Researcher: The surface this binder covers is a patch of helices and loops, mixing aromatic and charged side chains, on an ATP-dependent RNA helicase from Vibrio.

The target sequence is: MNTPIEVEVSPANSTADSVEQIVYPVDKKRKRELLSYLIGSKNWQQVLVFCRTKEGAEALSKELKLDGIQAVSMHGDKSQGARTRALEEFKSGKARAMIATDVAARGIDIKELEHVVNFDMPFKAEDYVHRIGRSGRAGHKGHAVSLMSHDEEYLLNAIERLLDKKLPQEWLEGYEPSPIENVIEEPSGRRGRSRASEKRKMKAKLGIHKNRGKAKRR

The starting 64-residue minibinder is: SNMERAREYLKSPKYSEDFRENLKIFLEELEEELSDGEITEEELEENLREFLDQQDRHVEIMKQ

Here is the predicted structure of the unmutated complex.
Amino acid sequence: MNTPIEVEVSPANSTADSVEQIVYPVDKKRKRELLSYLIGSKNWQQVLVFCRTKEGAEALSKELKLDGIQAVSMHGDKSQGARTRALEEFKSGKARAMIATDVAARGIDIKELEHVVNFDMPFKAEDYVHRIGRSGRAGHKGHAVSLMSHDEEYLLNAIERLLDKKLPQEWLEGYEPSPIENVIEEPSGRRGRSRASEKRKMKAKLGIHKNRGKAKRR
Amino acid sequence: SNMERAREYLKSPKYSEDFRENLKIFLEELEEELSDGEITEEELEENLREFLDQQDRHVEIMKQ
């Protein structure tokens, strides 16, 4: 007798088991660059991307268009007509990417996507489950990719606690996050880089100086 | 209250600009949901508590 395995008792665990999930640590300022790279290099044809703010969603959609990736945004400041057009462009494949806030996404009927991206980690762990639940279909796992900057580690911890499991993390070649620097060690100064009490300098002084070298990597 | 905690976090230079900005954004989101009837005041307090507690927990981990 072929009896299926007992279903998980937690909805969050059930969704997590049906979606392949990966976390890419990356510097906050390089998230857009990495997103464009992933969409292009992996030839993603239809991707739902979650952003934290309405302004962020608009900016990201415009920047993707400049990179040659047709994109639409979905957020609460759009009229109902604009939202309807954006949804139709995304569903038809005319737009490869839809950039949405969590609030706007709750009001749209989009499911069975192959790719979901957390461009910004969600503030509420339950929203992570909602986001990734948009991917996947019968017989095929969906894929959820999260771009995590250093300031979002505590959000990942909350998600992993909700899911009761660790999510795999991988550094992508060429997009490795900068080493952690203690920019703020004592809350007293006004010197951005001077508060690193753990010895060390300082490489970040060259944020824009992308020199292959030592001090810049940290 | 957790709203009082949040106001203290927003004023304190002990927290990074990124964290303070995230907290502002989260508070705006919660207030919007409350106004729309999506959550109650009790749910807002709980969500805020979880957000702040997760930050405090992360800080304790980093002391390692």

Modeller: The binder meets that patch mainly through its second and third helices. All structures and outcomes here are computed predictions, untested by experiment.

Researcher: Binder Asn22, in helix 2, rests on target Phe123 and hydrogen-bonds to Asp151. Does p.Asn22Lys improve affinity?

Modeller: No, predicted affinity drops. The mutant has no reliable pose, but a long, positive side chain may be unwelcome near target Arg52.

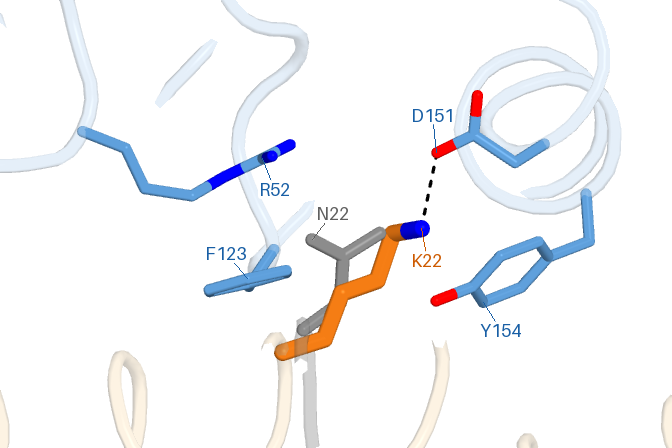
The mutation p.Asn22Lys near target Arg52, Phe123 and Asp151, with the old side chain gray, the new one orange and target residues blue. Here and below, any dashes link polar atoms that lie close in one sampled model; the text counts only contacts that most of the models share.

Researcher: What's the verdict on p.Tyr15His with p.Ile25Val? The binder's loop residue Tyr15 makes no lasting contact, while Ile25 in helix 2 touches target Arg52, Thr53 and Phe123.

Modeller: Unfavorable: weaker predicted binding. His15 also lacks a partner, Val25 loses Thr53, and the binder shifts. Either mutation could be responsible.

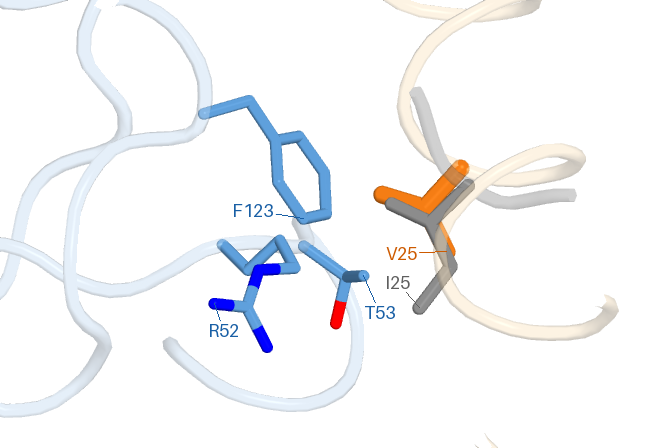
The mutation p.Ile25Val beside target Arg52, Thr53 and Phe123.

Researcher: Binder Phe26, in helix 2, lies against target Phe123 and Lys124. Does p.Phe26Met impair binding?

Modeller: Yes, modelled binding is impaired, and the placement becomes uncertain. Flexible methionine probably replaces a flat ring poorly.

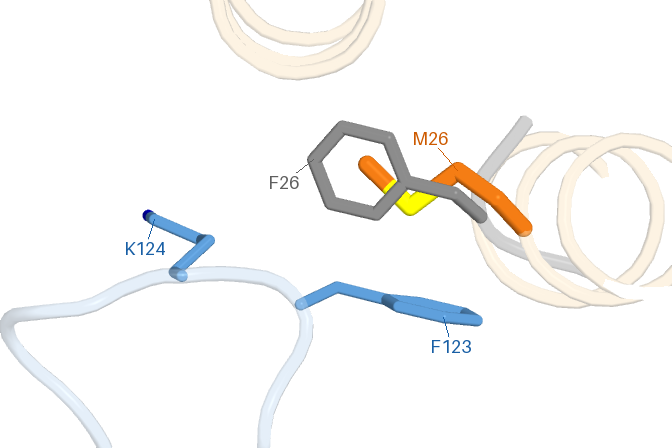
The mutation p.Phe26Met beside target Phe123 and Lys124.

Researcher: Does p.Ile25Glu raise affinity, given that binder Ile25 touches target Arg52, Thr53 and Phe123?

Modeller: No, predicted affinity falls, with no dependable pose. Despite the nearby arginine, a charge may be costly against the Phe123 ring.

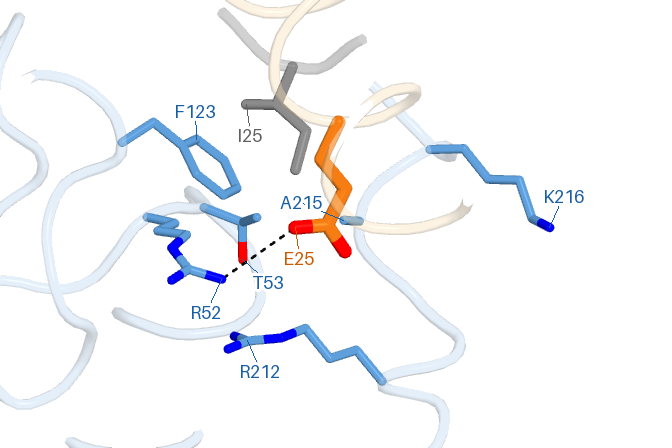
The mutation p.Ile25Glu with target Arg52, Thr53 and Phe123.

Researcher: Binder Gln54, in helix 3, contacts target Tyr154 and Ala158. What's the verdict on p.Gln54Asp?

Modeller: Favorable: stronger predicted binding, so this mutant becomes the incumbent. The pose moves, and Asp54 leaves Tyr154, keeps Ala158 and forms a salt bridge with target Arg161. That charge pairing plausibly explains the gain.

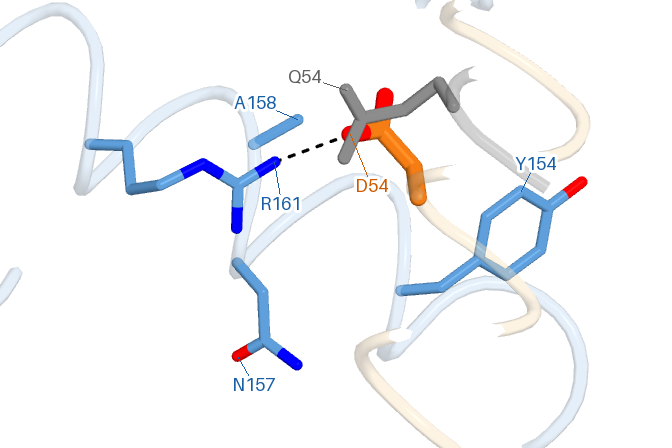
The mutation p.Gln54Asp near target Tyr154, Ala158 and Arg161.

Researcher: Does p.Phe26Ile with p.Lys63Gly impair binding? Binder Phe26 sits on target Phe123 and Lys124, and Lys63 in helix 3 has no steady partner.

Modeller: Yes, predicted binding suffers badly, and no clear pose emerges. Losing the ring again is suspect, but glycine can also loosen a helix, and the effects can't be separated.

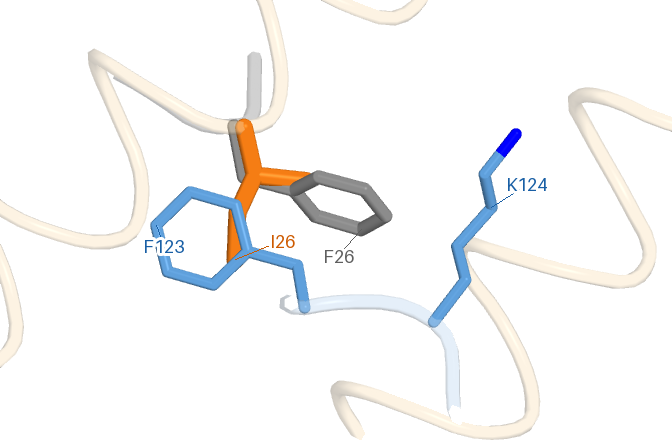
The mutation p.Phe26Ile beside target Phe123 and Lys124.

Researcher: Binder Asp54 touches target Ala158 and pairs with Arg161. Does p.Asp54Val improve affinity?

Modeller: No, computed affinity drops sharply, without a trustworthy pose. Valine offers neither aspartate's charge nor glutamine's polar tip, which likely matters beside an arginine.

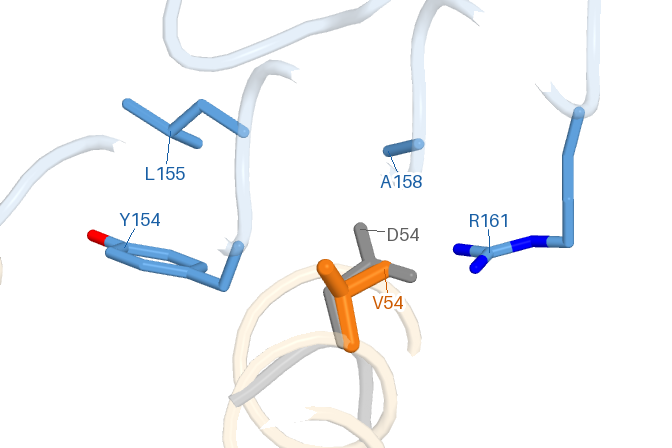
The mutation p.Asp54Val, laid onto the earlier design's pose, near target Ala158 and Arg161.

Researcher: In the incumbent, binder Asn22 rests on target Phe123 and hydrogen-bonds to Arg52 and Asp151. What's the verdict on p.Asn22Asp?

Modeller: Very favorable: much stronger predicted binding, and it joins Asp54 in the incumbent. The binder repositions, and Asp22 keeps Phe123, forms a salt bridge with Arg52 and hydrogen-bonds to target Tyr154. These apparently outweigh the like charge of nearby Asp151.

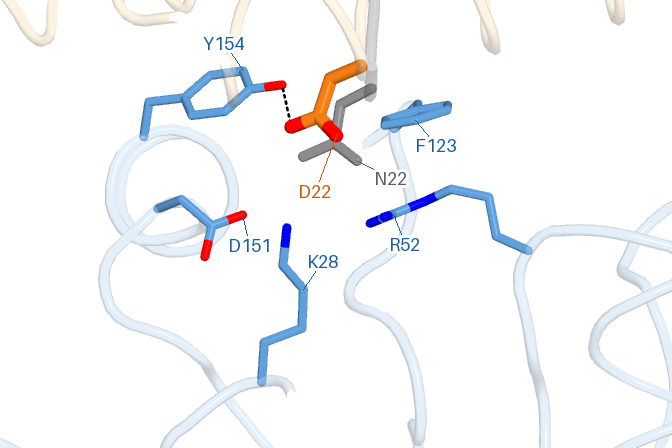
The mutation p.Asn22Asp among target Arg52, Phe123, Asp151 and Tyr154.

Researcher: Binder Ile25 still meets target Arg52, Thr53 and Phe123. Does p.Ile25Trp impair binding?

Modeller: Yes, severely in the prediction, and the docking is uncertain. Tryptophan is probably too bulky for this spot.

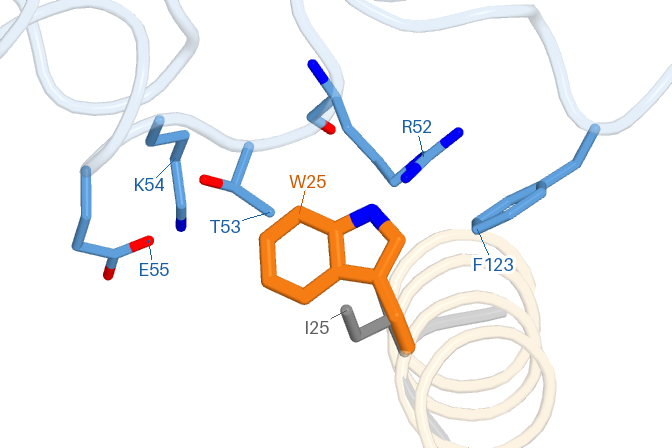
The mutation p.Ile25Trp, laid onto the earlier design's pose, beside target Arg52, Thr53 and Phe123.

Researcher: In helix 3, binder His58 lies on target Glu153 and Tyr154 and hydrogen-bonds to Asn157, which binder Ile61 only grazes. Does p.His58Val with p.Ile61Leu improve affinity?

Modeller: No, predicted affinity falls steeply, with no convincing pose. Valine lacks histidine's ring and hydrogen bonding, a plausible cause, though Leu61 may contribute.

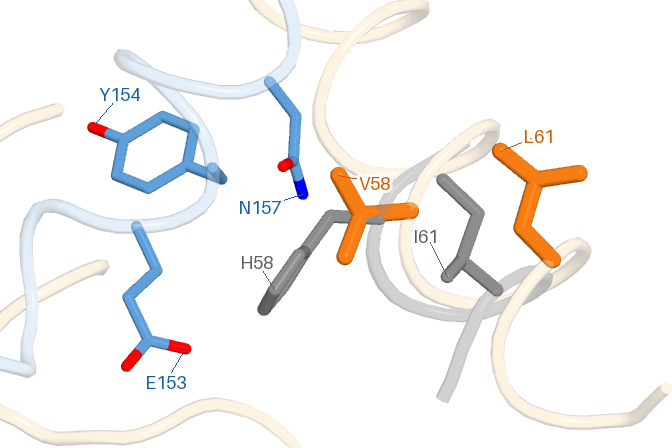
The mutations p.His58Val and p.Ile61Leu, laid onto the earlier design's pose, near target Glu153, Tyr154 and Asn157.

Researcher: What's the verdict on p.Gln55Tyr with p.His58Tyr? Binder Gln55 just brushes target Tyr154, while His58 engages Glu153, Tyr154 and Asn157.

Modeller: Favorable: stronger modelled binding, and both mutations enter the incumbent. Tyr55 settles against Tyr154, while Tyr58 touches Glu153, Tyr154 and Asn157 and hydrogen-bonds to Glu153. The pose shifts, and binder Glu33 loses its salt bridge with target Lys124. Added aromatic packing probably compensates, though neither tyrosine can be credited alone.

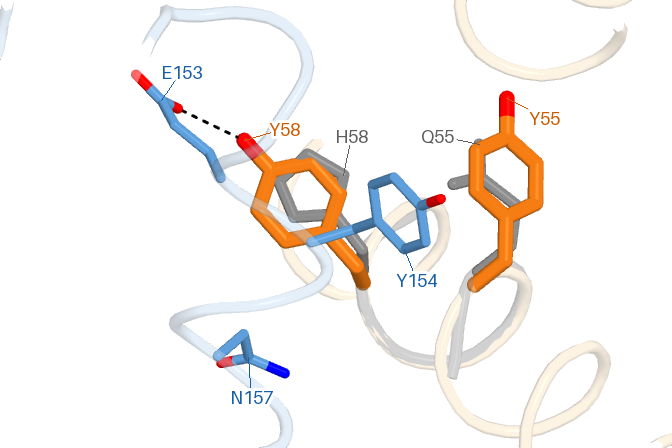
The mutations p.Gln55Tyr and p.His58Tyr with target Glu153, Tyr154 and Asn157.

Researcher: Binder Ile25 now touches only target Phe123. Does p.Ile25Val by itself impair binding?

Modeller: No, predicted binding is left about intact, and the incumbent stays. In a shifted pose, Val25 touches Arg52 and Phe123, so a smaller aliphatic residue seems sufficient. That hints at His15 in the earlier double mutant, but the background has changed since.

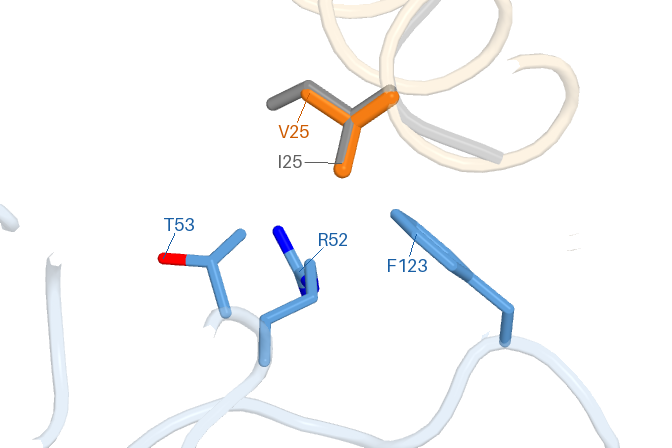
The mutation p.Ile25Val, with the old binder laid onto the new pose, beside target Arg52, Thr53 and Phe123.

Researcher: Binder Phe51, in helix 3, contacts both target Phe123 and Tyr154. Does p.Phe51Tyr improve affinity?

Modeller: No, predicted affinity drops greatly, and the pose is unreliable. The added hydroxyl may be hard to accommodate between those rings.

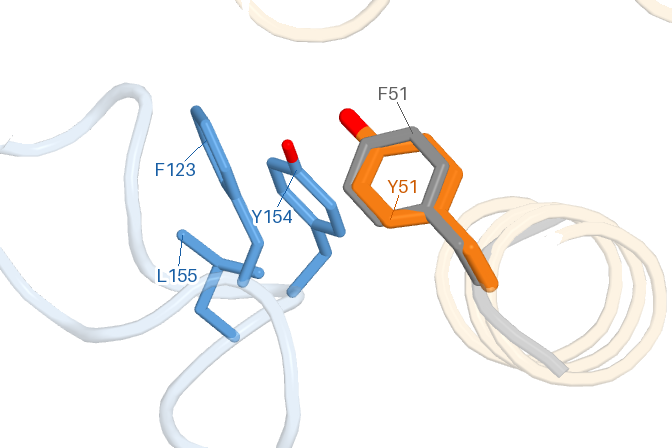
The mutation p.Phe51Tyr, laid onto the earlier design's pose, near target Phe123, Tyr154 and Leu155.

Researcher: Binder Glu50, in helix 3, sits near the like charge of target Glu126. What's the verdict on p.Glu50Asp?

Modeller: Indifferent: no real predicted change, so Glu50 remains. The shorter Asp50 makes no persistent contact, suggesting that the repulsion costs little.

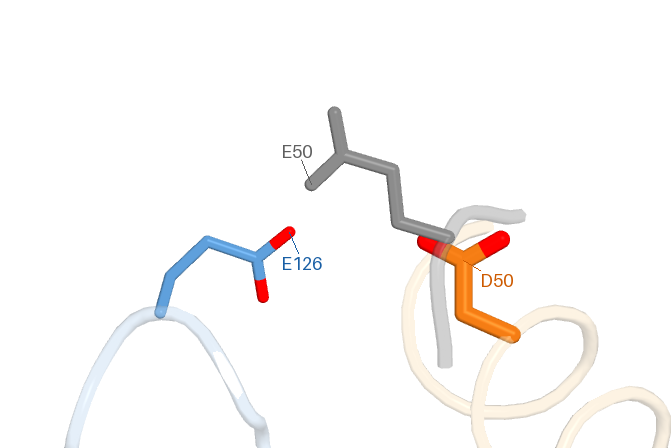
The mutation p.Glu50Asp near target Glu126.

Researcher: Does p.Glu33Ile with p.Phe51Tyr impair binding? Binder Glu33, in helix 2, forms a salt bridge with target Arg106, and Phe51 contacts Phe123 and Tyr154.

Modeller: Yes, computed binding is heavily impaired. Ile33 trades the bridge for packing on target Val103. Tyr51 keeps both rings and hydrogen-bonds to Tyr154, and binder Asn47 gains a hydrogen bond to target Lys124. Those contacts don't explain the loss, and since Tyr51 alone fares badly, Ile33's share is unclear.

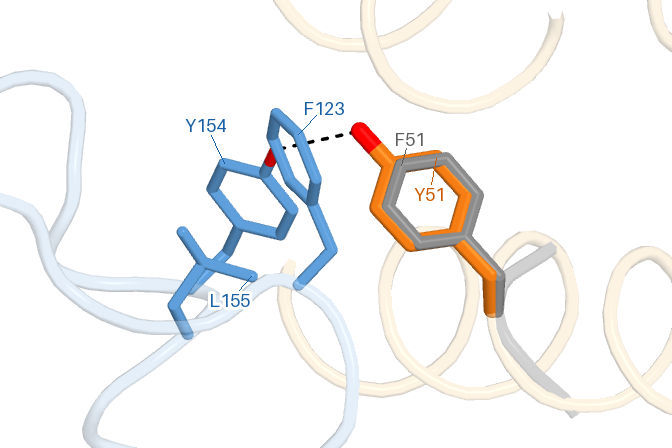
The mutation p.Phe51Tyr near target Phe123, Tyr154 and Leu155.

Researcher: Binder Asp22 pairs with target Arg52, touches Phe123 and hydrogen-bonds to Tyr154, close to Asp151. Does p.Asp22Tyr improve affinity?

Modeller: No, predicted affinity plunges. The binder moves, and Tyr22 spreads over target Arg52, Phe123, Asp151 and Glu152, hydrogen-bonding to Asp151. Broader contact apparently can't replace the salt bridge and the bond to Tyr154.

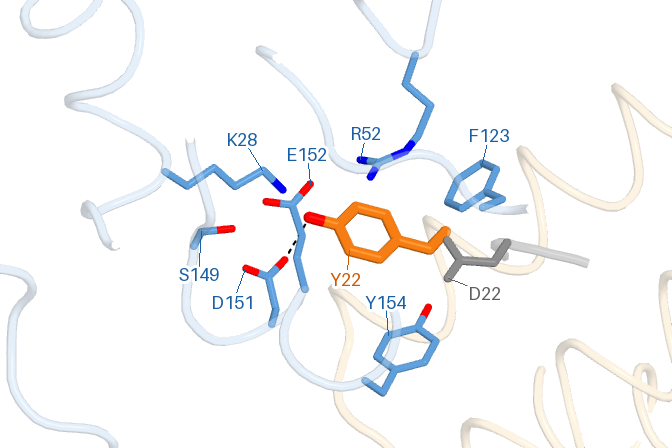
The mutation p.Asp22Tyr among target Arg52, Phe123, Asp151, Glu152 and Tyr154.

Researcher: Which design is best overall?

Modeller: The incumbent carrying p.Asn22Asp, p.Gln54Asp, p.Gln55Tyr and p.His58Tyr. It is predicted to bind far better than the start, with a confidently modelled interface.

Its sequence is: SNMERAREYLKSPKYSEDFREDLKIFLEELEEELSDGEITEEELEENLREFLDDYDRYVEIMKQ

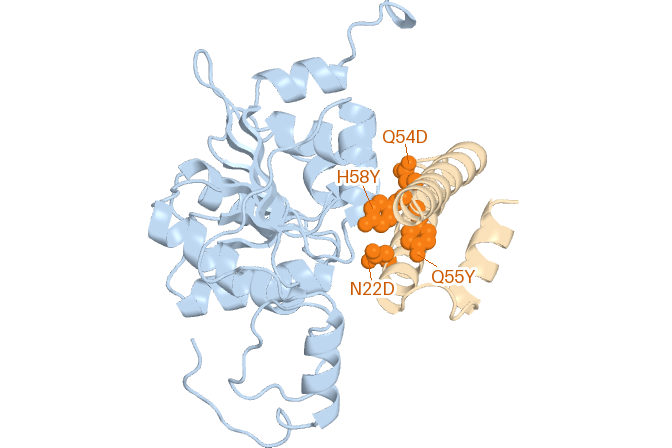
The final complex, with the target pale blue, the binder pale orange and side chains that differ from the start as orange spheres.

Researcher: What does this target want from a binder?

Modeller: The predictions favor aromatic packing around target Phe123 and Tyr154, edged with acidic residues. On the binder, that means phenylalanine at 26 and 51, a modest aliphatic residue at 25, and the tyrosine pair at 55 and 58. Binder Phe19 also rests on Tyr154, though it is never varied.

Aspartate at 22, facing target Arg52, gives the largest predicted gain. Aspartate is also preferred at 54, although in the final pose it keeps only its Ala158 contact, without the Arg161 bridge. Binder Asp18 and Glu33 pair with target Lys28 and Arg106, but their individual worth is untested, and position 50 accepts either acid.

The predictions argue against lysine or tyrosine at 22, glutamate or tryptophan at 25, losing the ring at 26, a hydroxyl on the ring at 51, and valine at 54 and possibly 58.